A binder for this site on the Pseudomonas single-stranded DNA-binding protein faced a mixed surface: strands exposing a few nonpolar side chains, bordered by polar loops and charges of both signs. Covering such a surface strips water from polar groups, a cost that new contacts have to repay. Everything said here about structures and binding comes from computed predictions, not measurements.

The target sequence was: MSMNKLNIGGNLAADARFNKVNDKSFAVSFTVMCNKRVKDESAEGGYRDNVTPYQVSRFLQTEESARKLAELLTKGRAVEVEGPFRKNAKDNVGSNGKTYKGWTLIADEIELGAKPKPKTDAPADQAA

The starting design, a 78-residue minibinder, was: GRRFSDKELEEAWRAFLRYLKRKGIKLKDYKMDNPYDMAEIMNVMYDFLQKYAKKNGLDYEDLKRDANAYFFYMLERQ

Structure prediction before any mutation:
């Protein structure tokens, strides 16, 4: 029996989405933006920041539990997720027409972290 | 840590737009509510900021902290 377990941490790219799969399965889906320093000999100091999006789905047996979870999973929310990493049937396509490999982390565990800072820190006087 | 003024961040933003032009990247081809588009632009932005910091004698981590908020605000408005 092969092990298939991925543990990642990061911040949500957007609010989580709710989806009814069937009468006993409700999906909460979101993207975790994982930033890490990676070795890059061409970069100053030998390292650069690299952001990787991870698609995550959490399946729950009741609509109530799924909706409650989705309400906690807001844009910018820090999370750690753990579970098997499975290939999707189809790849994702970005707005620029590029194809991105379609993999989803099926979350067995989600740990919620710090809430995101309010957007009031944005430089409002720089708005177009 | 050092804080950057709005003027300094605007200058960095304009330099970033020129960097994108040199790379052949057109922001109109990307939507920031698409996480793959967002990640691609974030990676280009961090590459730019690291180079910009070195060129101007700035601390990259301080610049990244302040520029993250400013650049994402500007990117959402395109």
């Amino acid at each position: 029996m092969s092990m298939n377990k991925l543990n990642i941490g990061g911040n949500l790219a957007a609010d989580a989405r709710f989806n009814k799969v069937n009468d006993k399965s409700f999906a909460v889906s979101f993207t975790v933006m994982c930033n890490k320093r990676v070795k890059d000999e061409s970069a100053e100091g030998g390292y650069r920041d690299n952001v990787t999006p991870y698609q995550v789905s959490r399946f729950l047996q009741t609509e109530e539990s799924a909706r409650k979870l989705a309400e906690l999973l807001t844009k910018g929310r820090a999370v750690e997720v753990e579970g098997p990493f499975r290939k999707n049937a189809k790849d994702n396509v970005g707005s620029n027409g590029k194809t991105y490999k379609g993999w989803t982390l099926i979350a067995d565990e989600i740990e919620l972290g710090a809430k995101p800072k309010p957007k009031t820190d944005a430089p409002a006087d720089q708005a177009a | 840590g050092r804080r950057f003024s709005d003027k300094e961040l605007e200058e960095a933003w304009r330099a970033f737009l020129r960097y994108l032009k040199r790379k052949g990247i057109k922001l109109k081809d990307y939507k920031m509510d698409n996480p793959y588009d967002m990640a691609e632009i974030m990676n280009v932005m961090y590459d730019f900021l690291q180079k910009y910091a070195k060129k101007n004698g700035l601390d990259y981590e301080d610049l990244k902290r302040d520029a993250n908020a400013y650049f994402f605000y500007m990117l959402e408005r395109q």

Its second helix lay across the target's strands and reached the adjoining loops, while its third helix added several charged contacts.

Round 1 made the replacement D37E in the second helix, where Asp37 hydrogen-bonded to the target's Ser95. Predicted binding was improved, and the replacement was kept. Glu37 bonded to both the side chain and backbone of Ser95 and rested against target Gly94, Asn96 and Tyr100. The extra methylene probably let the carboxylate reach further into this loop. Nearby, binder Asn34 took over from Tyr36 in bonding to target Asn92.

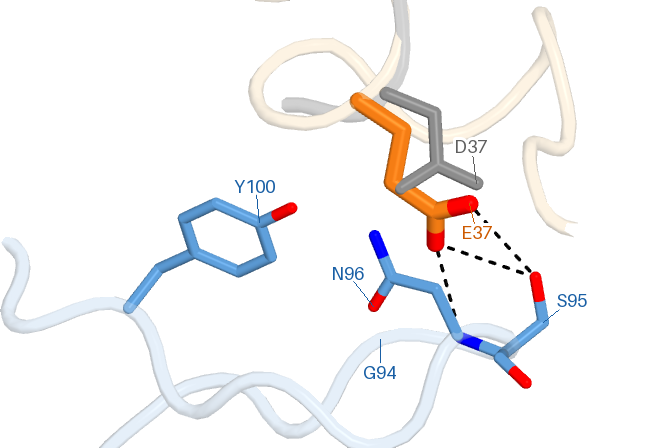
D37E beside target Gly94, Ser95, Asn96 and Tyr100, with the old side chain gray, the new one orange and target residues blue. These views use one predicted model apiece and draw its polar contacts as dashes; the text goes by what most predictions agree on, which may be fewer bonds.

Round 2 paired N34S, at the loop residue bonded to target Asn92, with A69E, at a third-helix position lacking steady target contact. Predicted binding was essentially unchanged, and neither was kept. Neither new side chain engaged the target consistently, but binder Tyr36 recovered its bond to Asn92, perhaps compensating.

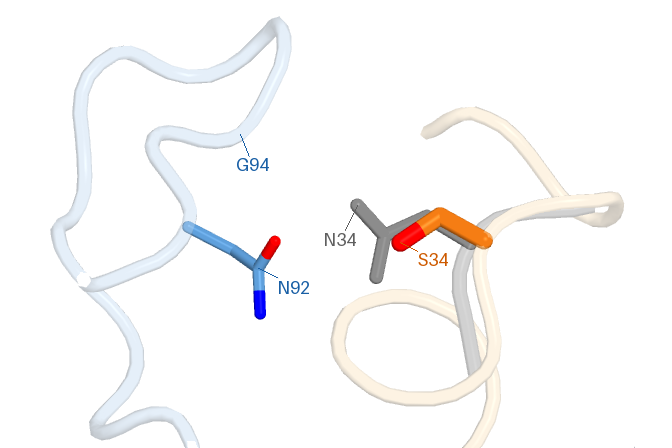
N34S with target Asn92 and Gly94.

Round 3 tried Y46E on a second-helix tyrosine that lay against target Asp49 and Val51. The variant ranked far lower than the best design so far. It could not be placed reliably on the target, plausibly because it traded a broad packing surface for a negative charge beside Asp49.

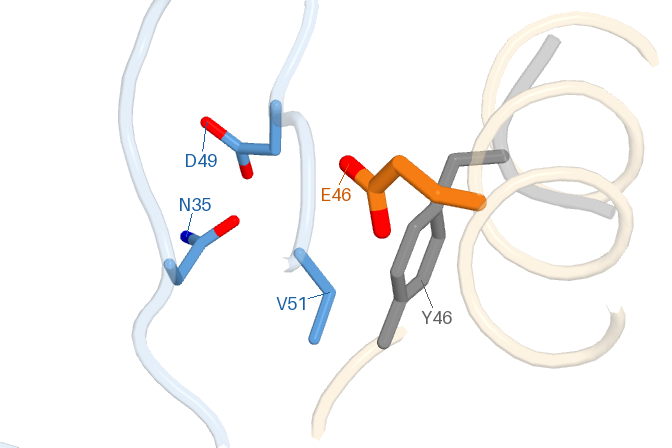
Y46E with target Asn35, Asp49 and Val51.

In round 4, E37Q altered the glutamate that held the target's Ser95 loop. This was predicted to weaken binding greatly, and no dependable complex emerged. Glutamine has nearly the same size and shape, which suggests that the charged carboxylate, a strong hydrogen-bond acceptor, was what mattered.

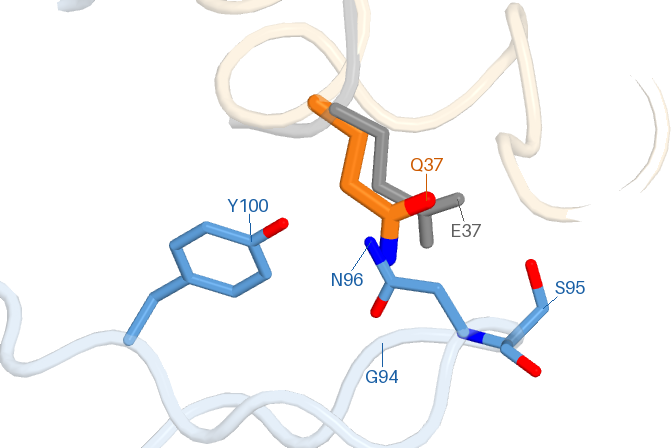
E37Q laid onto the earlier design's pose, with target Gly94, Ser95, Asn96 and Tyr100.

Round 5 combined E37V, at the same loop contact, with Y60H, at a third-helix tyrosine hydrogen-bonded to target Asp49. Predicted binding was sharply reduced, and the binder's placement became uncertain. Valine's side chain cannot hydrogen-bond to the loop, though the histidine may have contributed too.

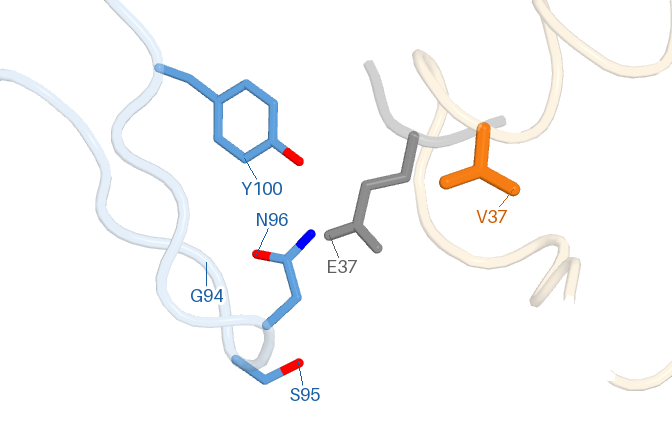
E37V with target Gly94, Ser95, Asn96 and Tyr100.

Round 6 introduced Y30L and D66K. Binder Tyr30, in a loop, hydrogen-bonded to target Lys98, while Asp66 in the third helix had no regular partner on the target. The pair ranked lower. Neither new residue made lasting contact, and binder Asn34 lost its bond to target Asn92. The missing hydrogen bonds could explain this, but the charge reversal was not tested separately.

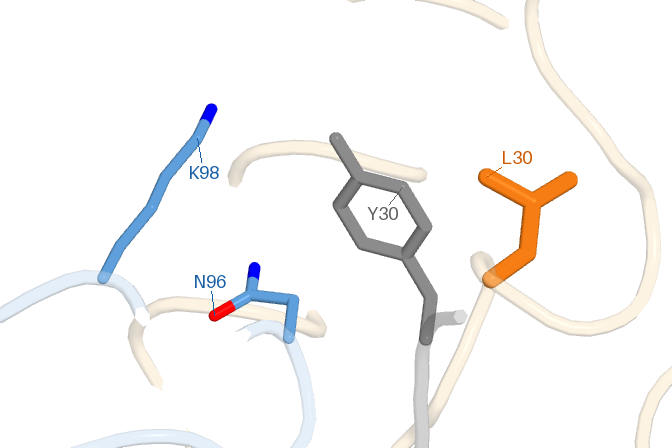
Y30L with target Asn96 and Lys98.

Round 7 joined N43Y to A69L. Binder Asn43, in the second helix, touched target Val51 and hydrogen-bonded to its backbone, whereas Ala69 made no steady contact. Together they were predicted to be very harmful, leaving no trustworthy binding mode. A bulky ring probably could not reproduce the small amide's close approach to the strand, although an effect of the leucine cannot be excluded.

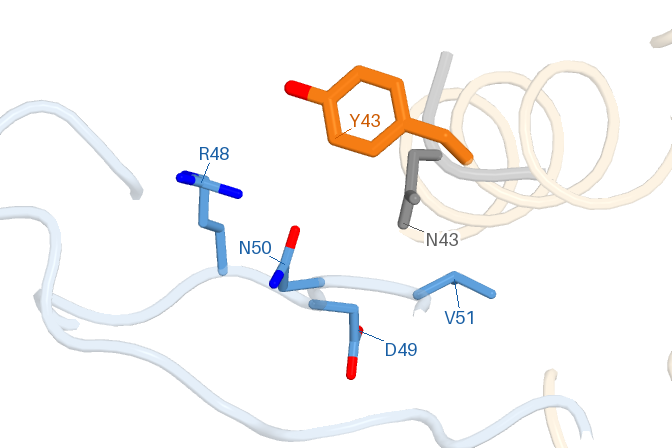
N43Y with target Arg48, Asp49, Asn50 and Val51.

In round 8, P35G replaced a second-helix proline resting on target Thr31, and E61Q a third-helix glutamate that grazed target Arg37. The pair was predicted to be harmless but brought no clear gain, so it was not kept. Gly35 only brushed the target, as did Gln61, while binder Met38 gained contact with target Ala13. Small packing losses and gains may have cancelled.

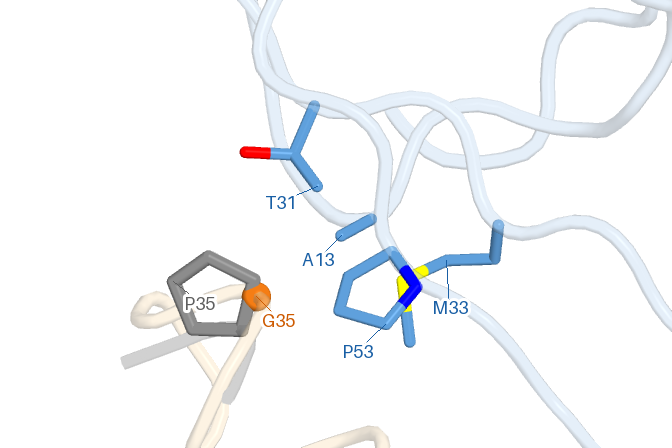
P35G with target Ala13, Thr31, Met33 and Pro53.

Round 9 tested Y36R with N43L. Binder Tyr36 sat among target Pro53, Gln55, Asn92 and Tyr100, and binder Asn43 held the backbone of target Val51. Predicted binding was reduced. The binder shifted, leaving Arg36 without a steady partner, while Leu43 lay along target Asp49, Asn50 and Val51 with no hydrogen bond. Losing either the ring or the backbone bond could have been responsible.

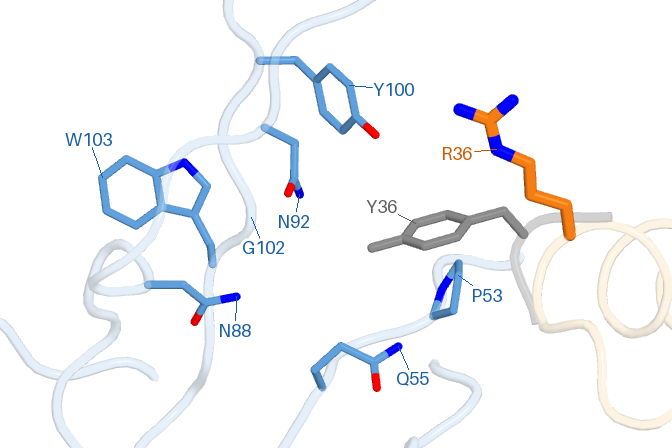
Y36R with target residues including Pro53, Gln55, Asn92 and Tyr100.

Round 10 made E37A alone, at the glutamate bonded to target Ser95. It ranked far lower and gave no reliable pose. A methyl group presumably offered neither the reach nor the hydrogen bonding needed at that loop.

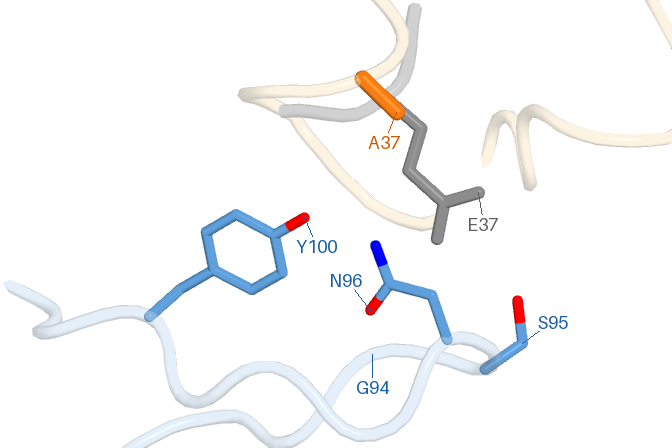
E37A with target Gly94, Ser95, Asn96 and Tyr100.

Round 11 brought together Y30N, at the tyrosine bonded to target Lys98, and E76D, at a third-helix glutamate salt-bridged to target Lys75. They were predicted to weaken binding severely. Both side chains became shorter and may have fallen out of reach of their lysines, but the model was too uncertain to show this.

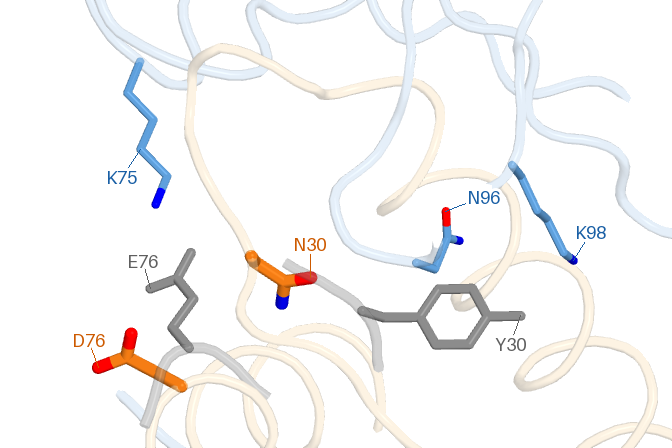
Y30N and E76D laid onto the earlier design's pose, with target Lys75, Asn96 and Lys98.

In round 12, Y46V replaced the ring covering target Asp49 and Val51. Predicted binding was reduced. Val46 still touched Asp49 but no longer reached Val51, so nonpolar character alone seemed insufficient without the size to span both.

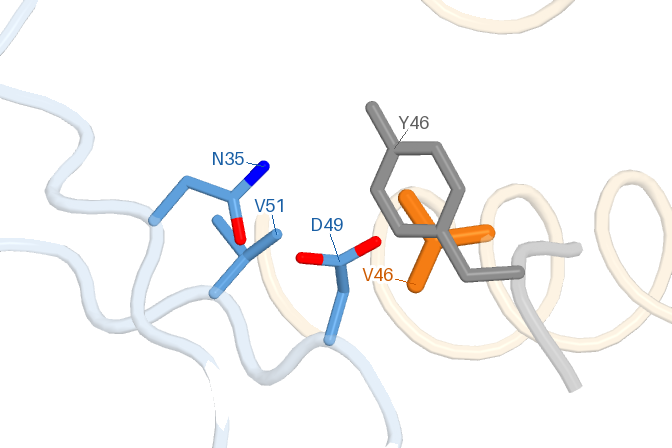
Y46V with target Asn35, Asp49 and Val51.

Round 13 combined P35A, at the contact with target Thr31, and E76M, at the salt bridge to target Lys75. This design ranked lower. Ala35 preserved the Thr31 contact, whereas Met76 found no stable partner. That points toward the lost salt bridge, without isolating it.

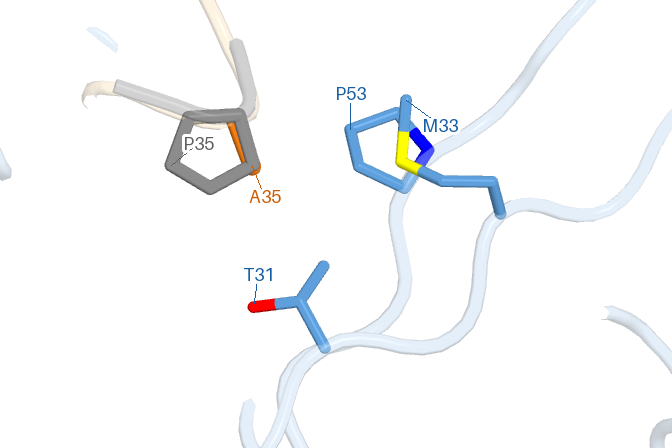
P35A with target Thr31, Met33 and Pro53.

Round 14 applied E37S and E76D to the glutamates facing target Ser95 and Lys75, respectively. Predicted binding was greatly reduced, with no well-defined complex. Serine can hydrogen-bond but is short and neutral, so the result fit a need for a carboxylate at binder position 37. The share due to Asp76 remained unknown.

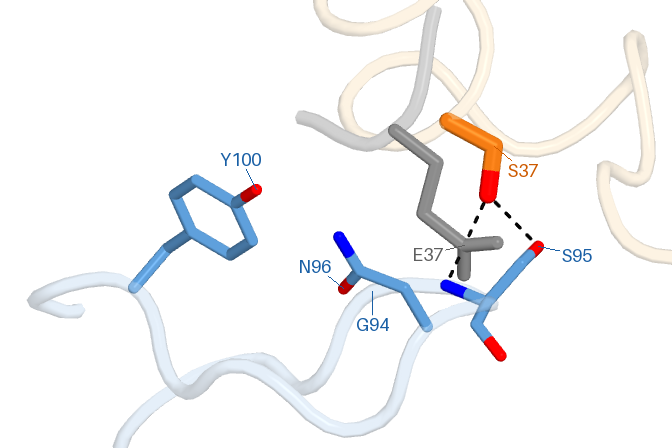
E37S with target Gly94, Ser95, Asn96 and Tyr100.

Round 15 removed two hydroxyls with Y36F and Y46F. Binder Tyr36 contacted target Pro53, Gln55, Asn92 and Tyr100, with a hydrogen bond to Gln55, and binder Tyr46 covered target Asp49 and Val51. The pair was predicted to be helpful and gave the new best design so far. Both phenylalanines kept their packing partners, although the Gln55 bond disappeared, as did the one from binder Asn34 to Asn92. The rings apparently did the useful work, and phenylalanine may cost less to bury. Neither replacement can be credited alone.

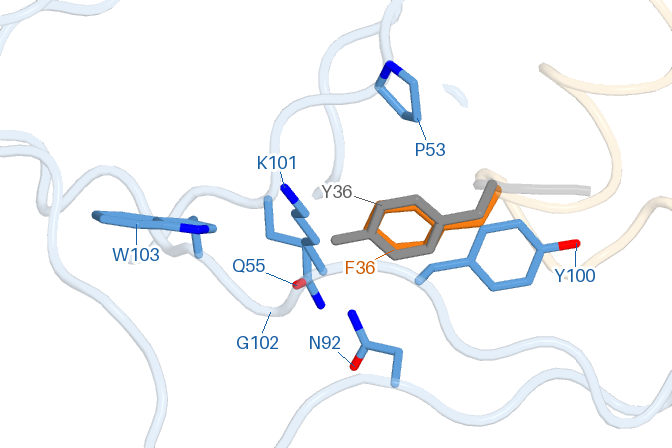
Y36F with target residues including Pro53, Gln55, Asn92 and Tyr100.

Round 16 repeated E37A on this new background, where Glu37 still bonded to target Ser95. It was predicted to be very harmful, and the binder had no convincing position on the target. The two phenylalanines evidently could not make up for the loop contact.

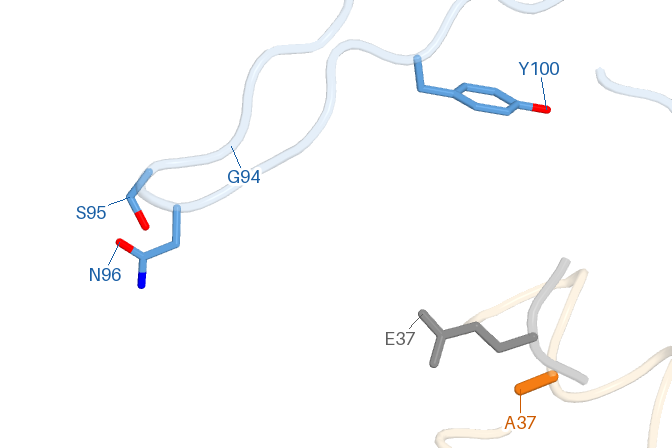
E37A beside target Gly94, Ser95, Asn96 and Tyr100.

In round 17, F36M replaced the ring nestled among target Pro53, Gln55, Asn92 and Tyr100. The variant ranked lower than the best design so far. Met36 retained Pro53 and Tyr100 but lost Gln55 and Asn92, suggesting that a thin, flexible chain filled this space less well than a flat ring.

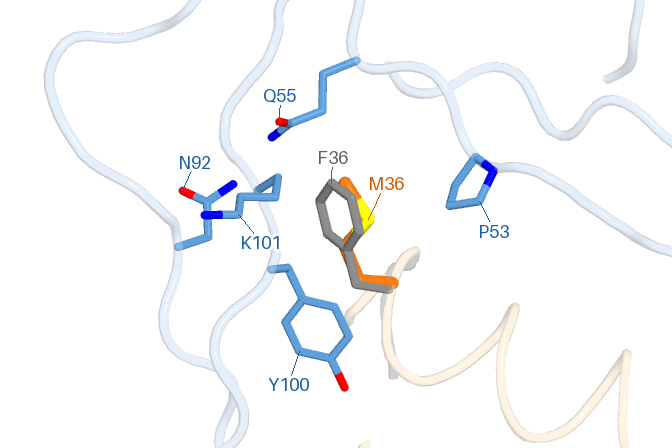
F36M with target Pro53, Gln55, Asn92, Tyr100 and Lys101.

Round 18 made E40K in the second helix, where Glu40 formed a salt bridge with target Lys98 and a hydrogen bond with target Tyr100. Predicted binding was drastically reduced. Lys40 made no lasting contact, and the binder moved, also breaking the bond from its Tyr30 to Lys98. Turning an attraction into a repulsion between lysines was the likely cause.

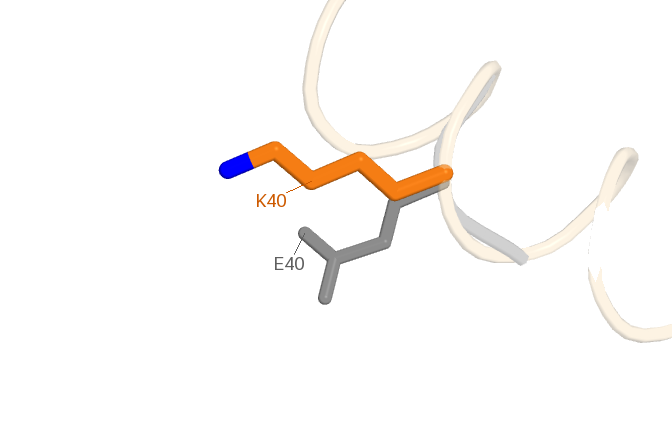
E40K with the old binder laid onto the new pose and no target residue close enough to be drawn.

Round 19 paired Q50P with F72D. Binder Gln50, in the second helix, hydrogen-bonded to the backbones of target Glu44 and Tyr47, while Phe72 in the third helix only skimmed target Lys75. The combination was predicted to strengthen binding and was kept. Pro50 fitted against target Ala43 and Arg48, with a main-chain hydrogen bond to the backbone of Glu44, and Asp72 formed a salt bridge with Lys75. Binder Ala39 and Lys51 also gained contact with target Met33 and Ser42, respectively, although binder Asp47 came near the like-charged target Asp40. Proline usually strains a helix, so the closer loop fit, the new salt bridge or both presumably outweighed any such cost.

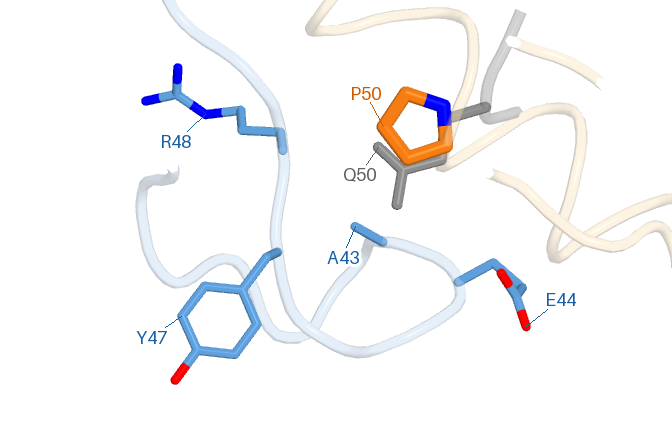
Q50P with target Ala43, Glu44, Tyr47 and Arg48.

The best design overall carried Y36F, D37E, Y46F, Q50P and F72D. It ranked far higher than the start, and its interface was predicted with confidence.

Its sequence was: GRRFSDKELEEAWRAFLRYLKRKGIKLKDYKMDNPFEMAEIMNVMFDFLPKYAKKNGLDYEDLKRDANAYFDYMLERQ

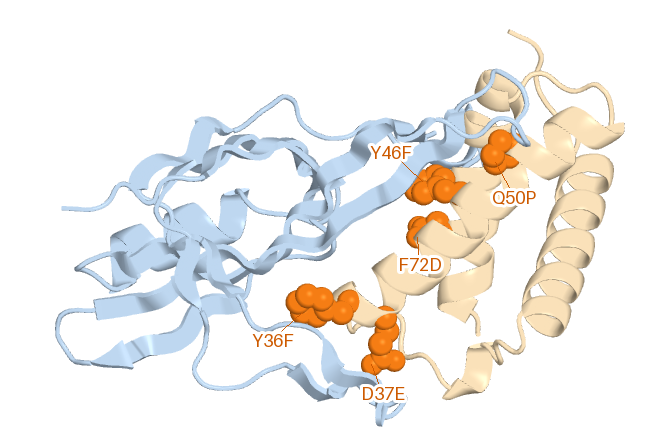
The whole final complex, with the target pale blue, the binder pale orange and side chains that differ from the start as orange spheres.

For this target, the predictions favored an interface carried mainly by the binder's second helix. The clearest preference was for a carboxylate at position 37 facing the target's Ser95 loop, with glutamate ahead of aspartate. Binder positions 36 and 46 did best with aromatic rings, the first against target Pro53 and Tyr100 and the second across target Asp49 and Val51, and neither needed a hydroxyl. Position 40 favored glutamate over lysine opposite target Lys98.

Paired replacements gave more tentative support to binder Asn43 against the backbone of target Val51, binder Tyr30 near target Lys98, binder Pro50 beside the target's Glu44 loop, and acids at binder positions 72 and 76 around target Lys75. The predictions argued against neutral residues at 37, non-aromatic side chains at 36 or 46, and, at 40 and 46, a charge matching that of the target residue opposite.